# Shaping a minibinder for an Apioideae S-protein homolog

The target, an S-protein homolog from Apioideae: MKSSFIFFMIFLTKCYAINDSLTFSFEMHVRNGVSDPMWVHCASKDDEIGKFHLQPNEEIKWKFNVQFFLRTTYFCHFWWKNLDRAFEVFNKDYYHKCSKQGNGVFPCYWLAKPDGFYFATSDKPFPGPDWTIEHTWTDK

The starting binder, 86 residues long: QNIEVYLDEDGNVGMRERSPDEKPAPSVPNTPIVEEFQRAFQEAAKEFLDRYALLDDDEEFRRKALEYLRRFLEEFAERQRRKRQQ

Predicted complex (target, then binder):
Amino acid sequence: MKSSFIFFMIFLTKCYAINDSLTFSFEMHVRNGVSDPMWVHCASKDDEIGKFHLQPNEEIKWKFNVQFFLRTTYFCHFWWKNLDRAFEVFNKDYYHKCSKQGNGVFPCYWLAKPDGFYFATSDKPFPGPDWTIEHTWTDK
Amino acid sequence: QNIEVYLDEDGNVGMRERSPDEKPAPSVPNTPIVEEFQRAFQEAAKEFLDRYALLDDDEEFRRKALEYLRRFLEEFAERQRRKRQQ
């Protein structure tokens, strides 16, 4: 029989304590940075976040776990005036960027502005060097 | 997708997809060995992701991640075995 220690490791993996340790936790923030209300619809393949009518400076946020060996994407679709834009607010690039910013729950921030969509990994004032423009609006 | 990692009878790392109908996993107390595992894995995983997070091929990424996890589990088990012998 293999050592009793192998049975102990089998026990740990079957009791999900180890499986919970195989995930990273993220918190997504999406904020309306224009002076009008806007509609935002966010989802992934497996997780419907919802459709929200955000007032100026209002944000939505959600926490999600990513298993170490899987790739997760979230899409958001934004509508403002006669403009819209849909894109991935979370993917492997943002996973990489947000996960470098500390321990515990890793924050990712999106800000919709009249000139486009800005991304940051910290909650610092806009404008600033941590905010980068990633996308622009398109006509409907 | 909700994936569960396990060790089989031979000590090999296995994976299975949990069905949507399965009961939630039971909670486990946060014991010192679980805390040690979590800390050690978070450090190891950050190192792996620094190297491979941006890999273009998702299947290759998954294969590399699972191989890395298998090696980590073996090394962690050996570390715990050595502690018992001291």
């Amino acid at each position: 029989m293999k050592s009793s220690f192998i049975f102990f490791m089998i026990f740990l993996t079957k009791c999900y304590a180890i499986n919970d340790s195989l995930t990273f936790s993220f918190e997504m923030h999406v904020r309306n940075g224009v002076s009008d209300p806007m509609w935002v619809h966010c989802a992934s393949k497996d997780d419907e976040i919802g459709k929200f009518h955000l007032q100026p400076n209002e944000e939505i946020k959600w926490k999600f776990n990513v298993q170490f060996f899987l790739r997760t994407t979230y899409f958001c679709h934004f509508w403002w005036k006669n403009l819209d834009r849909a894109f991935e607010v979370f993917n492997k690039d943002y996973y990489h960027k947000c996960s470098k910013q500390g321990n515990g729950v890793f924050p990712c921030y999106w800000l919709a502005k009249p000139d486009g969509f800005y991304f940051a990994t910290s909650d610092k004032p806009f404008p600033g060097p941590d905010w980068t423009i990633e996308h622009t609006w398109t006509d409907k | 997708q909700n994936i569960e990692v396990y060790l089989d009878e031979d000590g090999n790392v296995g994976m299975r997809e949990r069905s949507p109908d399965e009961k939630p996993a039971p909670s486990v107390p946060n014991t010192p060995i679980v805390e040690e595992f979590q800390r050690a894995f978070q450090e190891a995983a950050k190192e792996f992701l620094d190297r491979y997070a941006l890999l273009d091929d998702d299947e290759e990424f998954r294969r590399k991640a699972l191989e890395y996890l298998r090696r980590f589990l073996e090394e962690f088990a050996e570390r715990q075995r050595r502690k018992r012998q001291q």

At the outset, the binder's two helices cover target Leu22, Phe24, Phe68 and Phe69. The loop between them reaches target Arg71, Asp93 and His96, while the first strand lies near the target's N-terminal segment. All structures and outcomes here are computed predictions rather than experimental measurements.

Each trial applies three swaps to the incumbent, the best design so far, so no swap is judged alone. Residues belong to the binder unless marked as the target's.

## The helices and their connecting loop

Trial 1. Ala45 touches target Phe24 and Phe68, Leu54 touches target Asp93 and His96, and Tyr68 has no steady partner. Would you expect Ala45 to Ile, Leu54 to Val and Tyr68 to Ile to help the binder engage?

Prediction: No, they should hinder engagement. The variant cannot be placed reliably, so contacts offer no explanation.

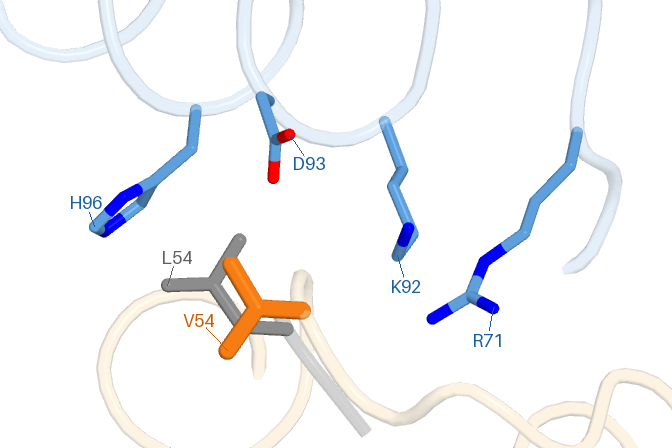
Leu54 to Val near target Arg71, Asp93 and His96, with the old side chain gray, the new one orange and target residues blue. These views use one predicted model apiece and draw its polar contacts as dashes; only those that persist from model to model count as bonds in the text.

Trial 2. Leu55's backbone and Asp58's charge both hold target Arg71, while Arg81 touches target Phe5. Do Leu55 to Trp, Asp58 to Gln and Arg81 to Met bring stronger predicted binding?

Prediction: No, modelled binding weakens sharply, and no dependable pose emerges. Neutral glutamine cannot keep Asp58's salt bridge, which may contribute.

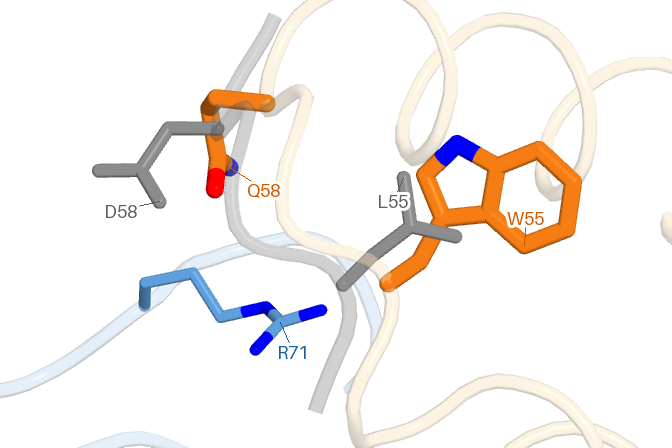
Leu55 to Trp and Asp58 to Gln beside target Arg71.

Trial 3. Consider Val28 to Ala, Gln42 to Arg and Phe61 to Tyr. Val28 touches target Cys15, Gln42 hydrogen-bonds to the target backbone at Ser21 and Thr23, and Phe61 rests against target Phe69 and Arg71. Do the swaps raise, lower or preserve predicted binding?

Prediction: They raise it, making this the incumbent. The pose shifts, and Ala28 and Val5 pair their backbones with target Ala17 and Ile18, respectively. Tyr61 keeps the ring's packing and adds a hydrogen bond to target Phe68's backbone. These bonds plausibly outweigh the losses, which include all steady contact at position 42.

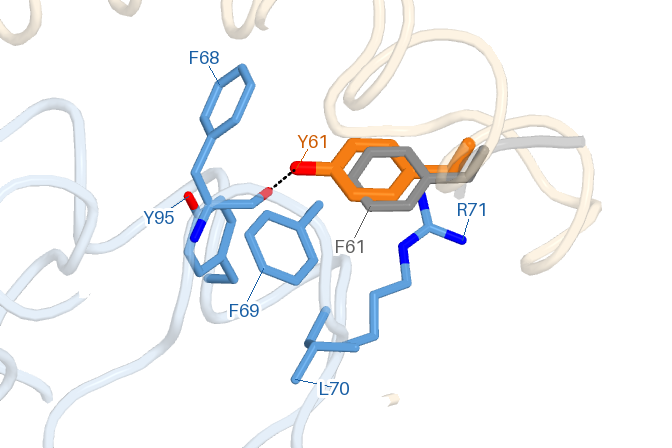
Phe61 to Tyr among target Phe68, Phe69 and Arg71.

## The strand and the hydrophobic patch

Trial 4. Leu7 pairs with target Tyr16's backbone and touches target Ile18, Gln38 hydrogen-bonds to target Ser21, and Lys46 now lacks a steady partner. Do Leu7 to Ile, Gln38 to Arg and Lys46 to Leu represent an improvement?

Prediction: Yes, an improvement in computed binding, and all three are carried forward. Ile7 and Arg38 keep their predecessors' contacts, while Leu46 reaches target Phe24. Covering that ring with a nonpolar side chain is a likely benefit.

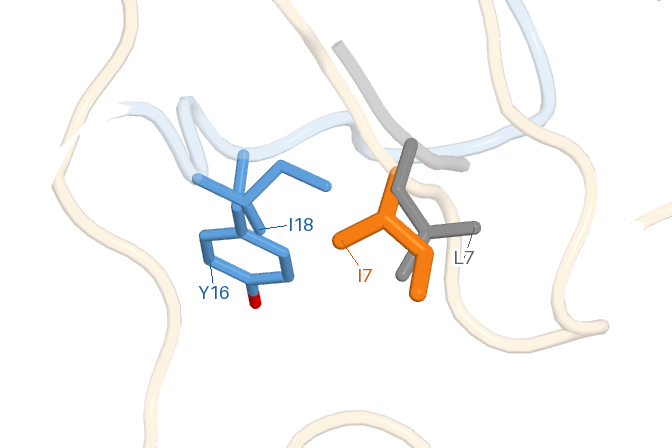
Leu7 to Ile beside target Tyr16 and Ile18.

Trial 5. Phe37 touches target Ile18, Ser21 and Leu22; Leu54 meets target Asp93 and His96; Ala65 faces target Phe68 and Phe69. Is predicted binding better after Phe37 to Tyr, Leu54 to Phe and Ala65 to Lys, or not?

Prediction: It is worse. Tyr37 loses target Leu22, Phe54 makes no lasting contact, and Ala53's backbone releases target Arg71. Lys65 gains a hydrogen bond to target Phe68's backbone, apparently too little compensation.

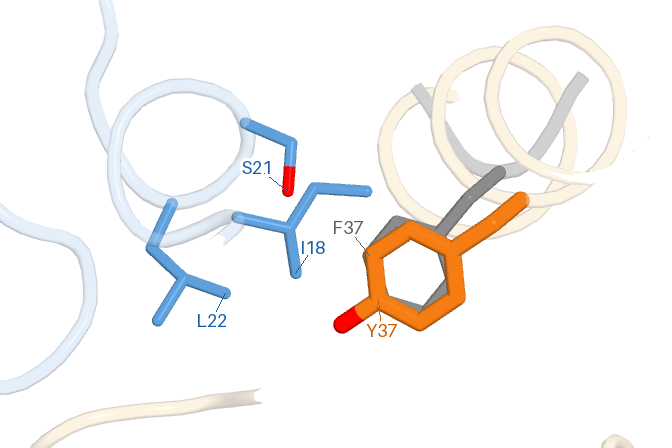
Phe37 to Tyr near target Ile18, Ser21 and Leu22.

Trial 6. Phe48 leans on target Phe68, Leu54 on target Asp93 and His96, and Leu69 on target Leu22. Would you expect Phe48 to Leu, Leu54 to Phe and Leu69 to Val to help engagement?

Prediction: No, they should hinder it greatly. Leu48 keeps its partner, but Phe54 disengages and Val69 trades target Leu22 for target Phe68. Phe37 and Ala45 also lose contacts, suggesting that the smaller side chains unsettle the hydrophobic packing.

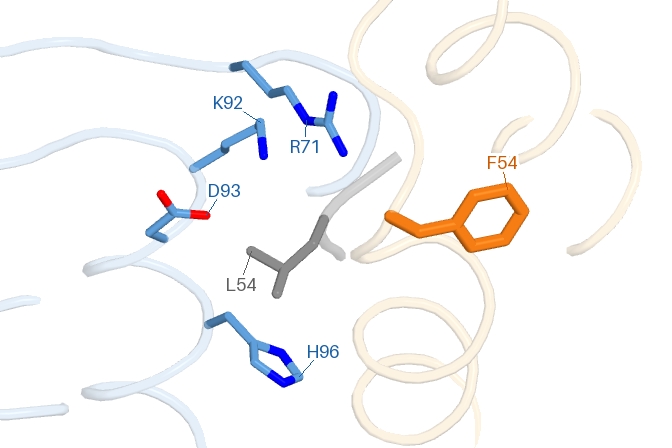
Leu54 to Phe near target Lys92, Asp93 and His96.

Trial 7. Glu4 touches target Ala17, Val5 nestles against target Ile18 and Leu22, and Ala65 faces target Phe68 and Phe69. Do Glu4 to Asp, Val5 to Glu and Ala65 to Met bring stronger predicted binding than the incumbent's?

Prediction: No, computed binding is much weaker, and the binder's placement is uncertain. Forcing glutamate's charge among Val5's nonpolar neighbours is probably costly.

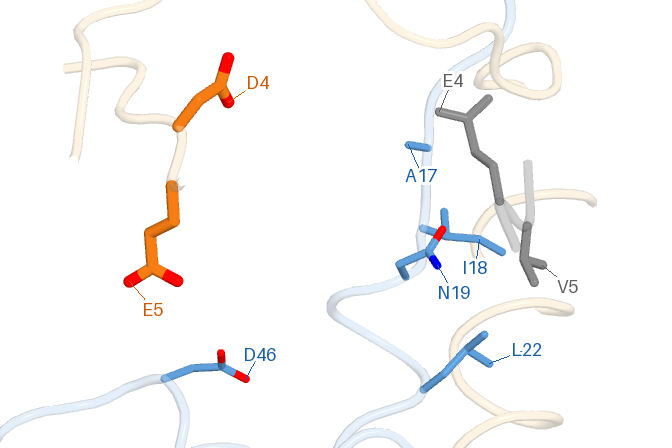
Val5 to Glu and Glu4 to Asp, overlaid on the earlier pose near target Ala17, Ile18 and Leu22.

Trial 8. Consider Tyr6 to Leu, Asp57 to Val and Ala65 to Val. Tyr6 touches target Cys15, Asp57 grazes target Arg71, and Ala65 meets target Phe68 and Phe69. Does predicted binding rise, fall or hold?

Prediction: It falls steeply. Branched valine may crowd the two target rings, though there is no trustworthy pose to confirm this.

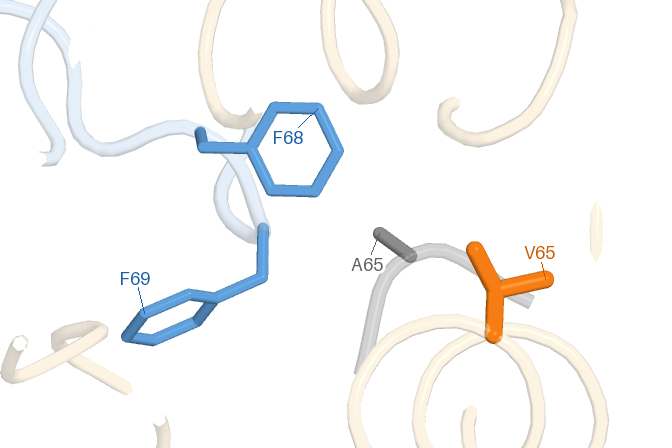
Ala65 to Val, overlaid on the earlier pose beside target Phe68 and Phe69.

Trial 9. Asp8 skims target Thr13 through Cys15, Ala45 touches target Phe24 and Phe68, and Asp50 brushes target His96. Is the variant with Asp8 to Thr, Ala45 to Pro and Asp50 to Thr an improvement?

Prediction: No, a large regression in modelled binding, with no clear docking arrangement. Proline lacks the backbone hydrogen that a helix relies on and likely distorts this one at the interface.

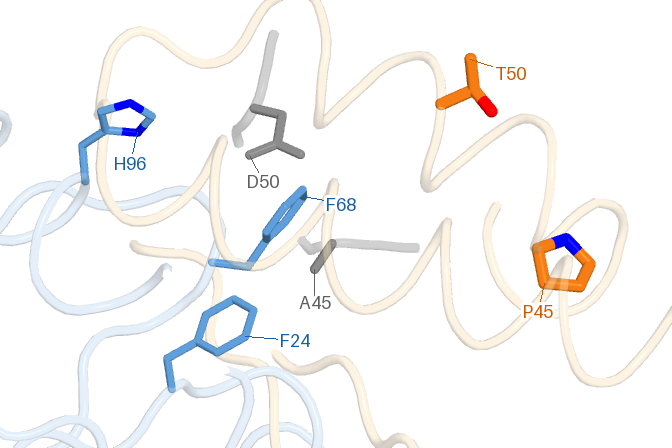
Asp50 to Thr and Ala45 to Pro, overlaid on the earlier pose near target Phe24, Phe68 and His96.

Trial 10. Ile7 touches target Ile18, Glu9 grazes target Lys14 and Tyr16, and Leu54 meets target Asp93 and His96. Is predicted binding better after Ile7 to Leu, Glu9 to Ala and Leu54 to Arg?

Prediction: No, it is worse. Arg54 forms a salt bridge with target Asp93 and Ala9 brushes target Ile10, but Leu7 loses target Ile18 and Leu46 loses target Phe24. The added charge pairing seems not to repay the lost packing.

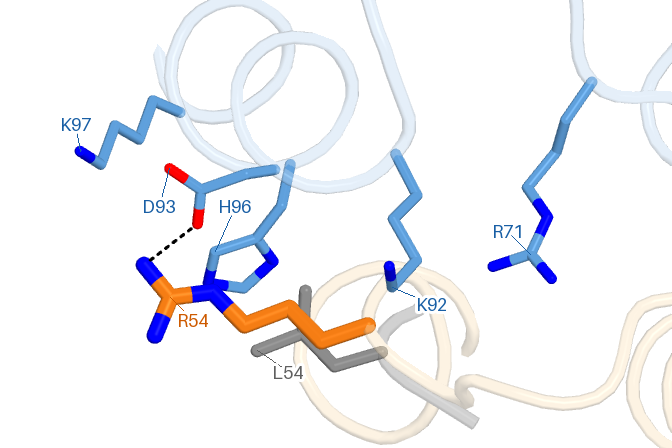
Leu54 to Arg near target Lys92, Asp93 and His96.

## The helical face and the flanking loops

Trial 11. Asp8 skims target Thr13 through Cys15, and in the incumbent both Arg42 and Leu46 touch target Phe24. Would you expect Asp8 to Asn, Arg42 to Leu and Leu46 to Val to help engagement?

Prediction: No, they should hinder it severely. The complex is too uncertain to read, but the shorter side chains may leave target Phe24 poorly covered.

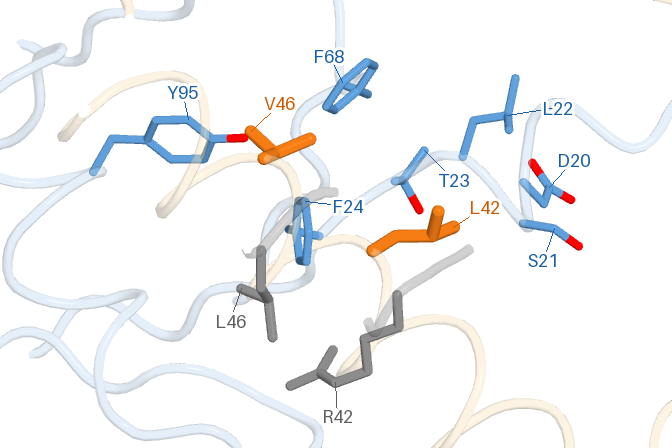
Arg42 to Leu and Leu46 to Val, overlaid on the earlier pose around target Thr23 and Phe24.

Trial 12. Phe41 spans target Leu22 and Phe68, Phe48 also touches that ring, and Leu54 meets target Asp93 and His96. Do Phe41 to Met, Phe48 to Leu and Leu54 to Phe bring stronger predicted binding?

Prediction: No, modelled binding weakens. Met41 and Leu48 retain those partners, but Phe54 again disengages and Ala53 loses its bond to target Arg71. Despite new polar contacts elsewhere, a rigid ring seems ill suited to position 54.

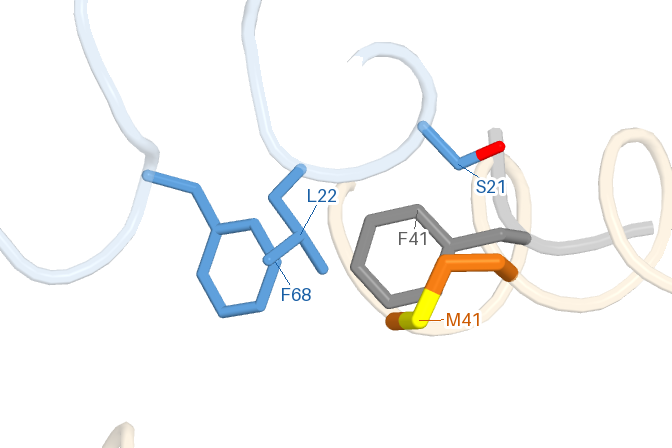
Phe41 to Met among target Ser21, Leu22 and Phe68.

Trial 13. Consider Phe41 to Tyr, Leu46 to Phe and Leu55 to Met. Phe41 touches target Leu22 and Phe68, Leu46 covers target Phe24, and Leu55's backbone holds target Arg71. Do the swaps raise, lower or preserve predicted binding?

Prediction: They lower it. All three positions keep their partners, so the cause is unclear. The larger side chains may displace neighbours, since Phe37 loses target Ser21 and Leu69 loses target Leu22.

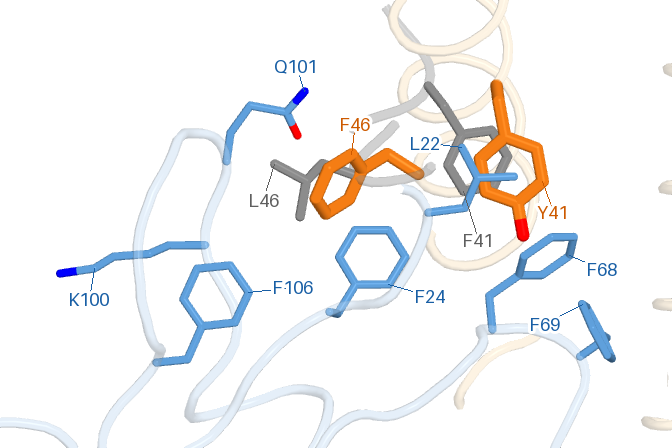
Phe41 to Tyr and Leu46 to Phe near target Leu22, Phe24 and Phe68.

Trial 14. Tyr52 grazes target Arg71, Ala65 faces target Phe68 and Phe69, and Leu66 touches target Phe69. Do Tyr52 to His, Ala65 to Val and Leu66 to Val represent an improvement?

Prediction: No, a major regression in computed binding. His52 and Val65 keep the old contacts, but Val66 and Tyr61 both lose target Phe69. Extra bulk at 65 and shorter reach at 66 may together uncover that ring.

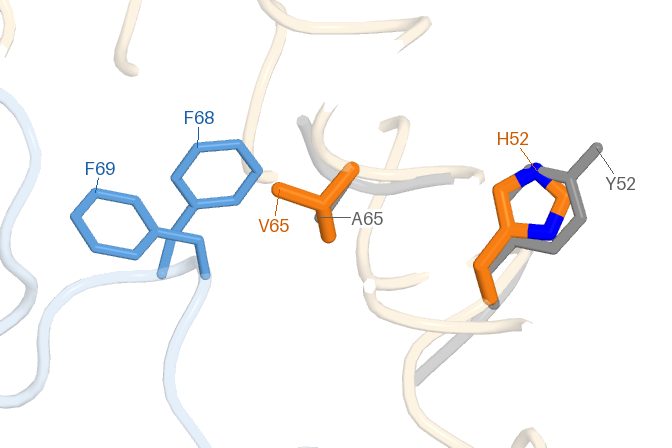
Ala65 to Val and Tyr52 to His with target Phe68 and Phe69.

Trial 15. Ile7 touches target Ile18, Tyr52 brushes target Arg71, and Leu54 meets target Asp93 and His96. Is predicted binding better after Ile7 to Glu, Tyr52 to Arg and Leu54 to Phe, or not?

Prediction: It is far worse. Glu7 keeps its backbone pairing but loses target Ile18, Phe54 retains only target His96, and Arg52 brushes target Arg71. Lost packing and neighbouring like charges may both count against it.

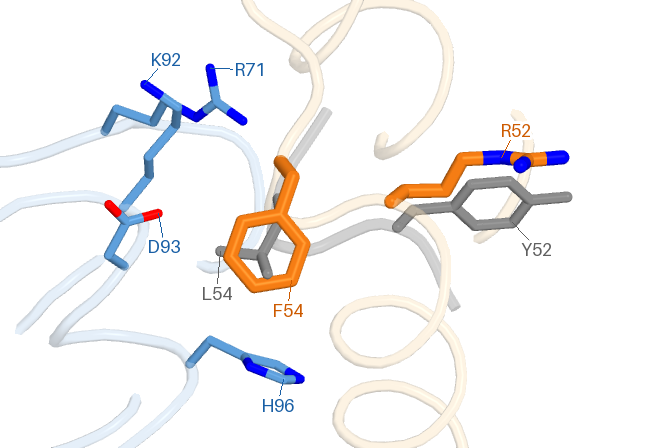
Leu54 to Phe and Tyr52 to Arg near target Arg71, Asp93 and His96.

Trial 16. Ala25 touches target Tyr16 and Ala17, Ala53 touches target His96, and the backbones of Ala53 and Leu55 hold target Arg71. Would you expect Ala25 to Leu, Ala53 to Val and Leu55 to Val to help engagement?

Prediction: Yes, they should help, and the variant becomes the incumbent. Leu25 adds target Cys15, Val53 adds target Tyr95, and both backbone bonds survive. Leu46 also reaches target Phe106. The larger groups at 25 and 53 probably fill spare room without disturbing existing contacts.

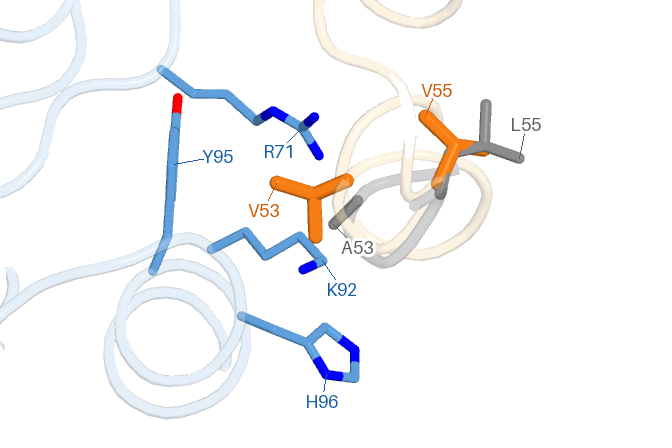
Ala53 to Val and Leu55 to Val near target Arg71, Tyr95 and His96.

## The whole interface

The best design combines the swaps of trials 3, 4 and 16 and is predicted to bind far better than the start: QNIEVYIDEDGNVGMRERSPDEKPLPSAPNTPIVEEFRRAFREAALEFLDRYVLVDDDEEYRRKALEYLRRFLEEFAERQRRKRQQ

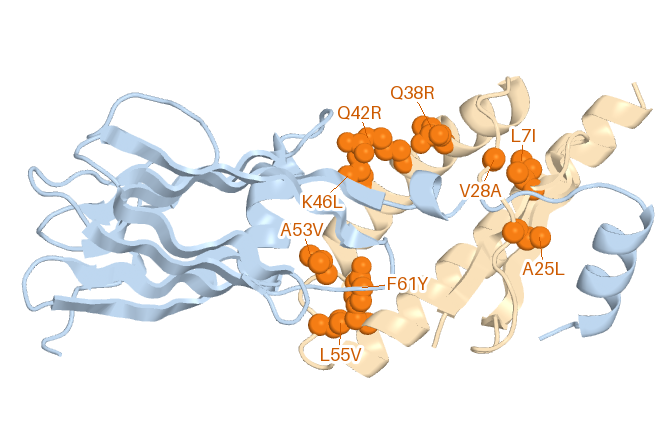
The final complex, with the target pale blue, the binder pale orange and side chains that differ from the start as orange spheres.

The predictions favor backbone pairing with target Tyr16 through Ile18, supported by nonpolar Val5, Ile7, Leu25 and Ala28. Over target Leu22, Phe24, Phe68 and Phe69, they favor phenylalanines at 37, 41 and 48, leucines at 46, 66 and 69, small alanines at 45 and 65, and a hydrogen-bonding tyrosine at 61. Aliphatic Val53 and Leu54 suit the surface around target His96, while the loop backbone and acidic Asp58 hold target Arg71.

Because swaps come in groups, the warnings are inferences: avoid negative charge at 5 and 7, bulk at 45 and 65, proline inside the first helix, phenylalanine at 54, and salt bridges gained at the expense of hydrophobic packing.